Mutations at the interface of a minibinder and a fission yeast peptidase M20 protein

The binder covers a patch of the Schizosaccharomyces pombe peptidase M20 domain-containing protein C757.05c where an extended loop runs beside a helix. Proline, leucine and isoleucine give the patch a nonpolar centre, and its rim is largely acidic, with a few lysines.

Target sequence: GPLNFGYLSWGQHSILEQDSVQLISHQSLLPAGDNLISLHKSLVEIESLGGNEVNVSDFLKSYLESKGLTVELQRVSSNPTVRDNVYAYLGSQRNTKVVLTSHIDTVNPFLPYYIEGDKIHGRGSCDAKSSVAAQIFAMLELMSEGKVQEGDLSLLFVVGEEIDGIGMKTVANKLNADWEVAIFGEPTENKLGVGHKGNFRFDVYAHGKACHSGYPQEGFSAIEFLLRQCVKLMDTDLPKSKLLGPSTINIGTIEGGAAANILAAEAKAEVFIRVAEDIETIRDIAEDLFDTEHSEIKVIQYSPPQYLDYDIPGMDTVVLAYATDIPYLSDRKMKIYLFGPGSIREAHGPNEYVTFSQLFEGLNGYKRMVMYNLR

Starting minibinder, 114 residues: DEVEITVTYNGETYTHQMDTPRKSIFFILILLYRIARRGAKEVTITVTSEDPEALELLAEAIKAALELLGYKSVEITVEGNKVTITAKEGLPSPEELKKALREALELIEKLEKE

Co-folded model of the target and the binder:
């Protein structure tokens, strides 16, 4: 229709006149046709709660094929439901210099799409369907401008980021595509993520010998042992990162014992360390304290801190407090960026939104990042 | 950041920022143990701090730890707010290193009680 000049017309026009109209009806405020805002709406309106992503994957396959891209659905699982990653590129060259990638699942619960002022509401409107839409239009605009060709740029959309990470894990193990640069989409307020802390989670099981508390020399208290070792851990200053800030230690739970008059035969603690650097030395500290004749350690999560590329001139940076799928690809010899519209602070909450300006700024940011890395 | 510690071994350099010198000794000891366990025959540690008492505490702790870990030649060089400790001729067996670690941890426990 007459409003299909959306990007340029939308940006220029919506600043001056569209704000007041947008308060009346979201349908009357949207440009007609195929544009960034209409794609974002379609994505958000398709429910894709973690584990139930097939409808958005099928939509993306059809949409991207209609734009002339070659699209592969990568089967992640079929049971209990079909879950497919989406990989798209020009022509037949599956290996590209740059890949733009985001996840297509959302957290619970589903929230309906609506527009209120300059905000676009809905589950996934920010995390991460804003990045999905912006990345797609970055590629489409660069194609139409003649700035990318076969082998330059691909799109990768994965399932399960918010729950199990199975999508990107399947990519790492089985997609067999090579990239020199990966640009991950997550809410960074359109700033380059410089990194995030690692996660070291473990359980400690302490073992003692029960006896009457009046004769403690006849036993060994698992609780006393565990408490003393936990205090030693908490009293250890860990290195901080100039970029990521301090490592932190949390004894999240502690339990044990049978009764006040009996030395505890068993005790357990659950420990979570947010790691700024040197996860290997931190693990050795935990093993020295807790892997002993009186206890054992069970590692639940062991993910080093992630440092990212942020070398694009003129773009602001941010340190991230949240984890991503990036570690599944961190062993590869490539540049890795993190960038996307919106704020994580609202993304998992009951009022998730992204703004129109954040979407368009994100689109332009992805185009800039792609062109920088194709030079 | 009250203390910066830079460690160089096997041609690689690592830098750590620490807030509390006395509470940092356990981390530093385990780090040095890992370096020795990896077979580093030479290691250089530089401690930078505006607190001269922190420099003295850490320099003595690091020197003692390196000697316990089997390094035969441990030299300290002082330059303003920076102390450099260079250790050479480290060739201990894994069994010797494990024993040395226990002795160093016992030393730390004595220091914490005082």
């Amino acid at each position: 229709g007459p409003l299909n000049f959306g990007y340029l017309s939308w940006g220029q026009h919506s600043i001056l006149e569209q704000d007041s109209v947008q308060l009346i009806s979201h349908q009357s405020l949207l440009p007609a046709g195929d544009n960034l805002i209409s794609l974002h709406k379609s994505l958000v309106e398709i429910e894709s709660l973690g584990g139930n992503e097939v409808n958005v994957s099928d939509f993306l396959k059809s949409y991207l094929e209609s734009k002339g891209l070659t699209v592969e659905l990568q089967r992640v699982s079929s049971n209990p439901t079909v879950r497919d990653n989406v990989y798209a590129y020009l022509g037949s060259q599956r290996n590209t210099k740059v890949v733009l990638t985001s996840h297509i699942d959302t957290v619970n619960p589903f929230l309906p799409y609506y527009i209120e002022g300059d905000k676009i509401h809905g589950r996934g409107s920010c995390d991460a369907k804003s990045s999905v839409a912006a990345q797609i239009f970055a590629m489409l605009e660069l194609m139409s401008e003649g700035k990318v060709q076969e082998g330059d740029l691909s799109l990768l959309f994965v399932v399960g980021e918010e729950i199990d990470g199975i999508g990107m894990k399947t990519v790492a193990n089985k997609l067999n595509a090579d990239w020199e640069v990966a640009i991950f989409g997550e809410p960074t307020e359109n700033k380059l993520g410089v990194g995030h802390k690692g996660n070291f989670r473990f359980d400690v099981y302490a073992h003692g010998k029960a006896c009457h508390s009046g004769y403690p020399q006849e036993g060994f208290s698992a609780i006393e042992f565990l408490l003393r070792q936990c205090v030693k851990l908490m009293d250890t200053d860990l290195p901080k990162s100039k970029l990521l800030g301090p490592s932190t230690i949390n004894i999240g739970t502690i339990e044990g014992g049978a009764a006040a008059n009996i030395l505890a035969a068993e005790a357990k603690a659950e420990v979570f360390i947010r790691v700024a650097e040197d996860i290997e030395t931190i693990r050795d500290i935990a093993e020295d304290l807790f892997d002993t004749e009186h206890s054992e350690i069970k590692v639940i999560q062991y993910s080093p801190p992630q440092y990212l590329d942020y070398d694009i001139p003129g773009m602001d940076t941010v340190v991230l407090a949240y984890a991503t799928d990036i570690p599944y690809l961190s062993d590869r010899k490539m540049k890795i960026y993190l960038f996307g519209p919106g704020s994580i602070r609202e993304a998992h909450g009951p009022n998730e939104y992204v703004t129109f300006s954040q979407l368009f700024e994100g689109l332009n940011g992805y185009k800039r990042m792609v062109m920088y890395n194709l030079r | 950041d009250e203390v910066e510690i830079t460690v160089t071994y096997n041609g690689e350099t690592y830098t750590h920022q620490m807030d509390t010198p006395r509470k940092s000794i356990f981390f530093i000891l385990i780090l040095l143990y890992r370096i020795a366990r990896r077979g580093a025959k030479e290691v250089t540690i530089t401690v930078t701090s505006e607190d001269p008492e922190a420099l003295e505490l850490l320099a003595e702790a690091i020197k003692a730890a390196l000697e316990l870990l089997g390094y035969k030649s441990v030299e300290i060089t002082v330059e303003g707010n920076k102390v450099t400790i260079t250790a050479k001729e480290g060739l201990p067996s894994p069994e010797e290193l494990k024993k040395a670690l226990r002795e160093a941890l016992e030393l730390i426990e004595k220091l914490e009680k005082e």

All structures and effects here are computed, by comparing predicted interfaces, and none is measured.

At the start, the binder's second strand and the loop after it follow the target loop from Asp237 to Lys240. The binder's first helix lies against the target helix that carries Glu280, Thr281, Asp284 and Ile285. Residues numbered above 200 always belong to the target, and the others named here to the binder. Each candidate is made from, and compared with, the working design, meaning the best one so far.

1. Does His16Trp, in the binder's second strand, strengthen binding to the target? Result: No, predicted binding stays about the same. Histidine rests against target Pro239, Glu277 and Asp278 and hydrogen-bonds to Glu277. Tryptophan moves the hydrogen bond to Asp278 and loses touch with Glu277, while other binder residues pick up contacts with Asp237 and Lys240. The gains and losses appear to cancel, and the mutation is not kept.

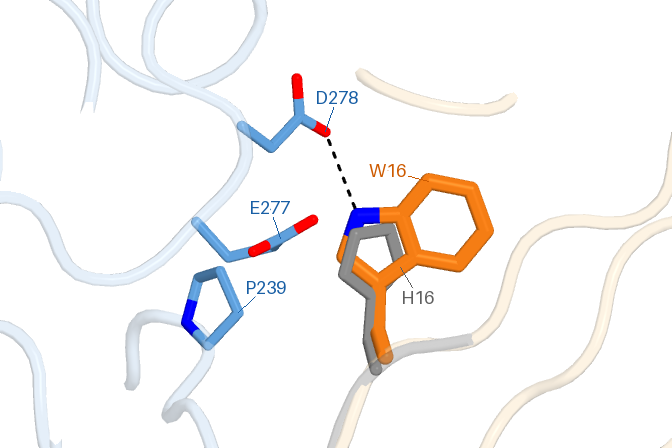
His16Trp beside Pro239, Glu277 and Asp278, with the old side chain in gray, the new one in orange and the target's residues in blue. Only one of the repeated predictions is pictured each time, with dashes for its possible hydrogen bonds; the text goes by what most predictions agree on, which may be fewer bonds.

2. Is Arg34His, in the binder's first helix, likely to harm binding? Result: Yes, it is predicted to be very harmful. Arginine forms salt bridges with target Glu280 and Asp284 and a hydrogen bond with Thr281. With histidine, the binder cannot be placed reliably on the target. A shorter, mostly uncharged side chain probably cannot span the two acids. Arg34 stays.

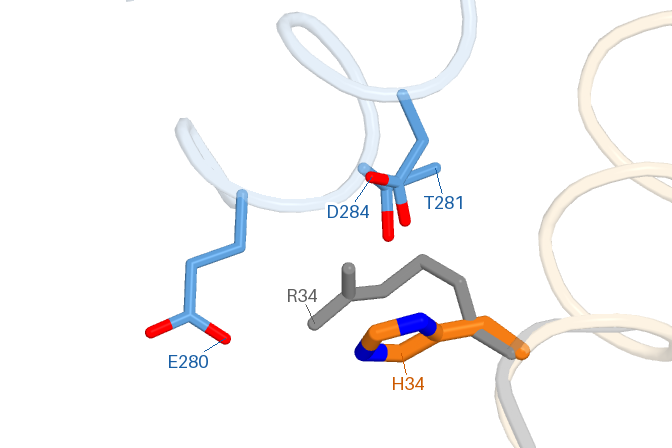
Arg34His with target Glu280, Thr281 and Asp284.

3. Should His16Arg go into the affinity-maturation round? Result: No; it seems to undermine predicted binding severely. The histidine ring lies against target Pro239, whereas the arginine variant gives no dependable arrangement from which to read contacts. A positive charge might look attractive beside Glu277 and Asp278, but this site may need a ring more than a charge. The working design is unchanged.

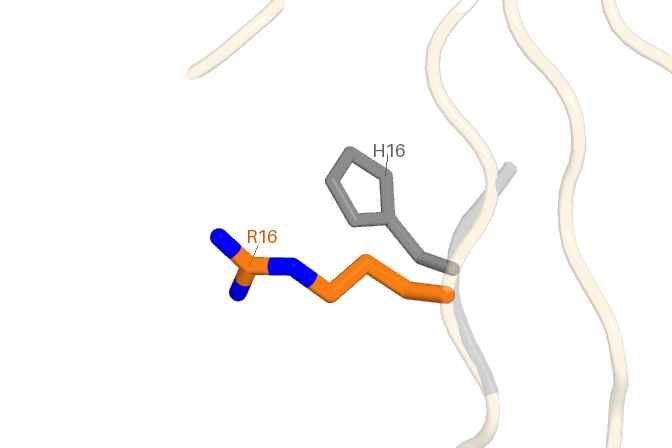
His16Arg, with the earlier binder superimposed on the new pose.

4. Would the His16Tyr variant be a stronger or a weaker candidate for binding the target? Result: Much stronger, the prediction suggests. Tyrosine keeps histidine's contacts with target Pro239, Glu277 and Asp278 and shifts the hydrogen bond to Asp278. Binder Arg37 also gains a salt bridge with Asp284. Tryptophan bonds to Asp278 without benefit, so that bond alone is unlikely to explain the gain; the size and shape of the phenol ring may simply fit better. Tyr16 enters the working design.

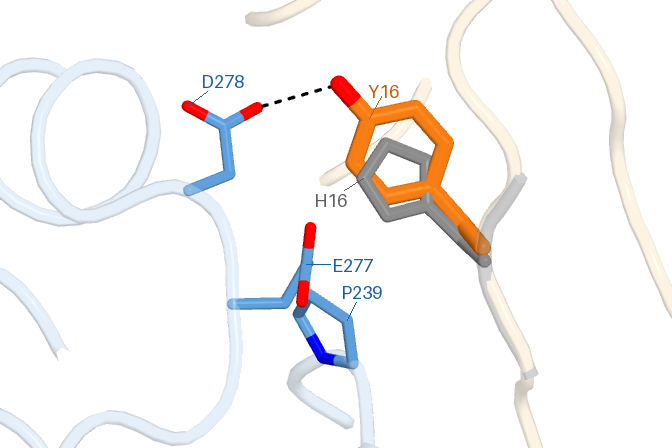
His16Tyr with target Pro239, Glu277 and Asp278.

5. Does Asp19Glu, in the loop after the binder's second strand, strengthen binding? Result: No, modelled binding is about the same. Both acids lie against target Lys240 and form a salt bridge with it, and both keep a backbone hydrogen bond to Asp237. Nearby, binder Lys23 trades its packing against Asp237 for a salt bridge with Asp235. The flexible Lys240 presumably accommodates either length of acid. Asp19 is retained.

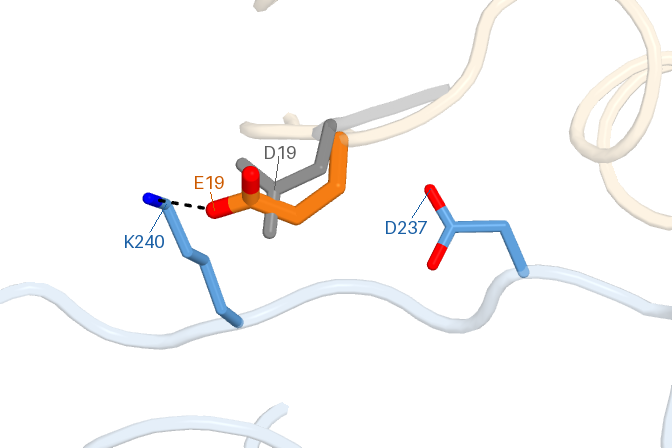
Asp19Glu with target Asp237 and Lys240.

6. Is Phe26His, in the binder's first helix, likely to harm binding? Result: Yes, it is expected to be harmful. Phenylalanine covers target Thr236, Ile285 and Leu289. Histidine adds hydrogen bonds to Thr236 and Asp288 but no longer reaches Ile285. Binder Arg34 also swaps its salt bridge with Glu280 for one with Asp278, and Arg37 loses its bridge to Asp284. The new polar bonds apparently do not repay the lost nonpolar contact and these shifts. The mutation is dropped.

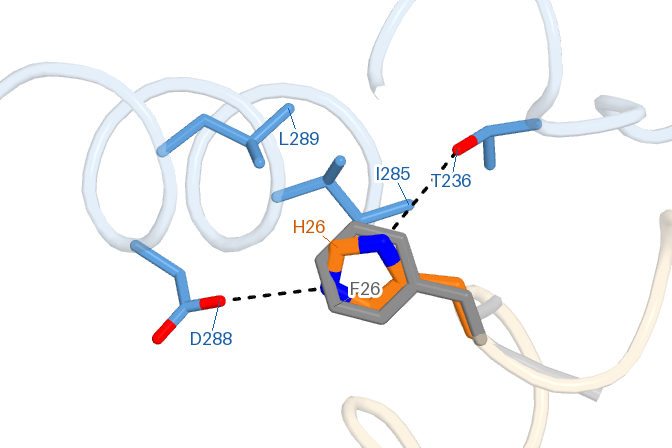
Phe26His with target Thr236, Ile285, Asp288 and Leu289.

7. Should Phe26Trp go into the affinity-maturation round? Result: No; it seems to weaken computed binding greatly. Phenylalanine fits between target Thr236 on the loop and Ile285 and Leu289 on the helix, but with tryptophan no trustworthy complex emerges. The double ring may be too bulky for that space, although there are no reliable contacts to confirm this. The working design stands.

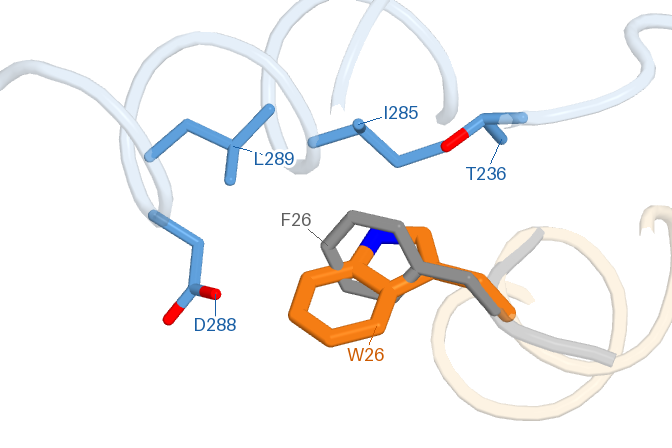
Phe26Trp with target Thr236, Ile285, Asp288 and Leu289.

8. Would the Phe26Tyr variant be a stronger or a weaker candidate? Result: Stronger, as modelled. Tyrosine preserves the packing against target Thr236, Ile285 and Leu289 and adds a hydrogen bond to Asp288. Elsewhere, binder Arg34 gains a salt bridge with Asp278, while it and Arg37 each give up a contact with Asp284. Histidine also reaches Asp288, so tyrosine's likely advantage is that it does so without uncovering Ile285. Tyr26 joins Tyr16 in the working design.

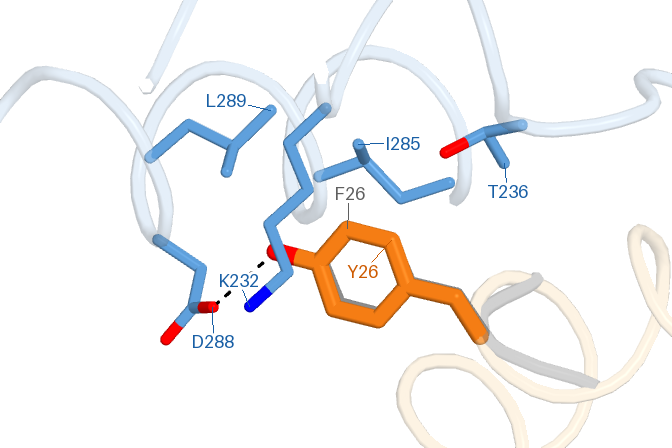
Phe26Tyr with target Lys232, Thr236, Ile285, Asp288 and Leu289.

9. Does Met18Asp, in the binder's second strand, strengthen binding? Result: No, predicted binding gets far weaker. Methionine lies along target Asp237, Leu238 and Pro239, and with aspartate the binder's position becomes uncertain. The likely cause is that a short, charged group replaces a nonpolar one against leucine and proline, close to an acid that would repel it. The mutation is not kept.

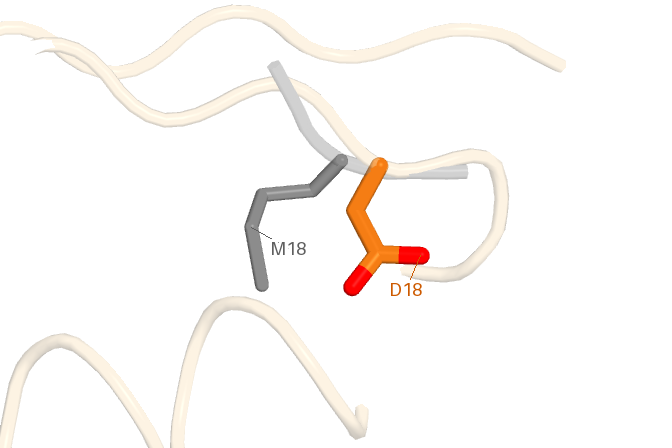
Met18Asp, with the earlier binder superimposed on the new pose.

10. Is Thr20Tyr, in the loop before the binder's first helix, likely to harm binding? Result: No, it is predicted to be neutral. The backbone hydrogen bond to target Asp237 survives, tyrosine adds packing against that residue, and binder Arg37 regains its salt bridge with Asp284. These additions bring no clear benefit, which suggests that this position works mainly through the backbone bond. Thr20 stays.

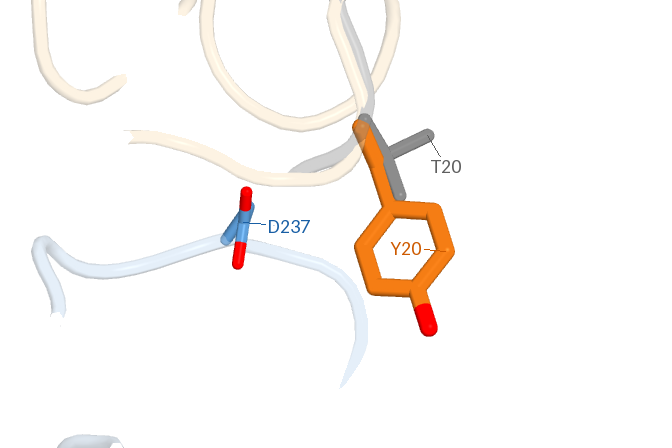
Thr20Tyr with target Asp237.

11. Should Met18Tyr go into the affinity-maturation round? Result: No; it seems to undermine modelled binding. Tyrosine keeps methionine's contacts with target Leu238 and Pro239 but loses the one with Asp237. Binder Gln17 shifts its packing from Lys240 to Lys242, and Ser24 loses a hydrogen bond to Asp237. The long side chain with its polar tip may disturb how the strand meets the target loop. The working design is unchanged.

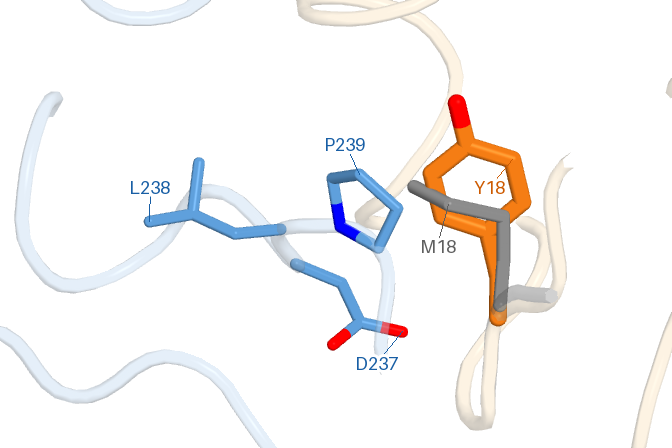
Met18Tyr with target Asp237, Leu238 and Pro239.

12. Would the Met18Phe variant be a stronger or a weaker candidate? Result: Slightly stronger, by prediction. Like methionine, phenylalanine touches target Asp237, Leu238 and Pro239. Binder Arg34 settles back against Asp284 and releases Asp278. The Ser24 hydrogen bond is lost here too, so tyrosine's poorer showing more plausibly comes from its hydroxyl. A rigid nonpolar ring may fit a little better than methionine, though the contacts do not clearly explain the small gain. Phe18 is carried forward.

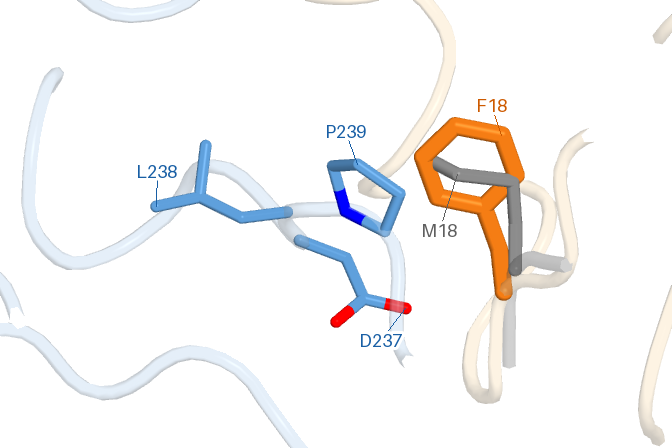
Met18Phe with target Asp237, Leu238 and Pro239.

13. Does Phe27Asn, in the binder's first helix, strengthen binding? Result: No, computed binding gets much weaker. Phenylalanine reaches across the centre of the patch, touching target Pro239, Asp278, Thr281 and Ile285. Asparagine retains only Ile285, and binder Tyr16 loses its hydrogen bond to Asp278. The small polar amide probably leaves the centre unfilled and Tyr16 less well supported. Phe27 is retained.

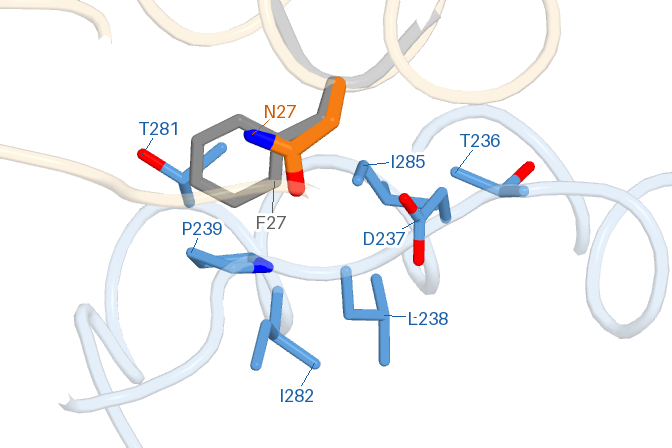
Phe27Asn with target Thr236 to Pro239, Thr281, Ile282 and Ile285.

14. Is Phe27Leu likely to harm binding? Result: Yes, it is expected to be very harmful. Phenylalanine links target Pro239 with Thr281 and Ile285, whereas the leucine variant has no convincing placement on the target. Since leucine is also nonpolar, the position appears to need the reach or flat face of the ring as well. Phe27 stays.

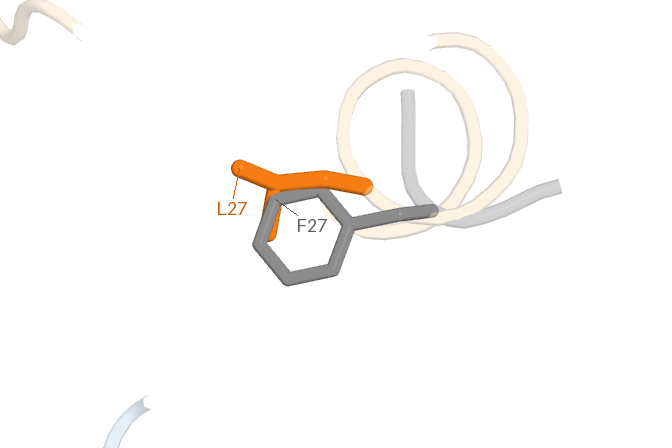
Phe27Leu, with the earlier binder superimposed on the new pose.

The best design overall is His16Tyr/Met18Phe/Phe26Tyr. It is predicted to bind far better than the start, and its interface is modelled with confidence.

Final sequence: DEVEITVTYNGETYTYQFDTPRKSIYFILILLYRIARRGAKEVTITVTSEDPEALELLAEAIKAALELLGYKSVEITVEGNKVTITAKEGLPSPEELKKALREALELIEKLEKE

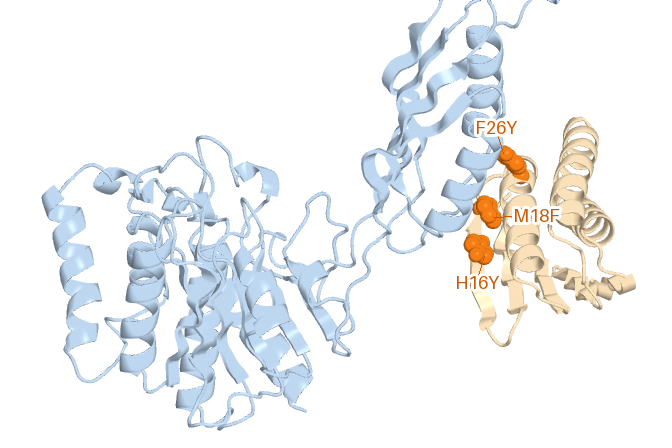
The whole final complex, with the target in pale blue, the binder in pale orange and the side chains of His16Tyr/Met18Phe/Phe26Tyr as orange spheres.

Against this target, the predictions favor six-membered aromatic rings over the nonpolar centre around Pro239 and Ile285. Phenylalanine does best of the residues tried at binder position 27 and, narrowly, at 18. Tyrosine does best at 16 and 26, where it can pack while hydrogen-bonding to target Asp278 and Asp288, respectively. The predictions also favor keeping Arg34 opposite Glu280 and Asp284. The binder's loop seems more tolerant, accepting either acid at 19 and threonine or tyrosine at 20, with the backbone bonds to Asp237 intact. The changes to avoid are arginine at 16, aspartate or tyrosine at 18, histidine or tryptophan at 26, a smaller nonaromatic side chain at 27, and histidine at 34.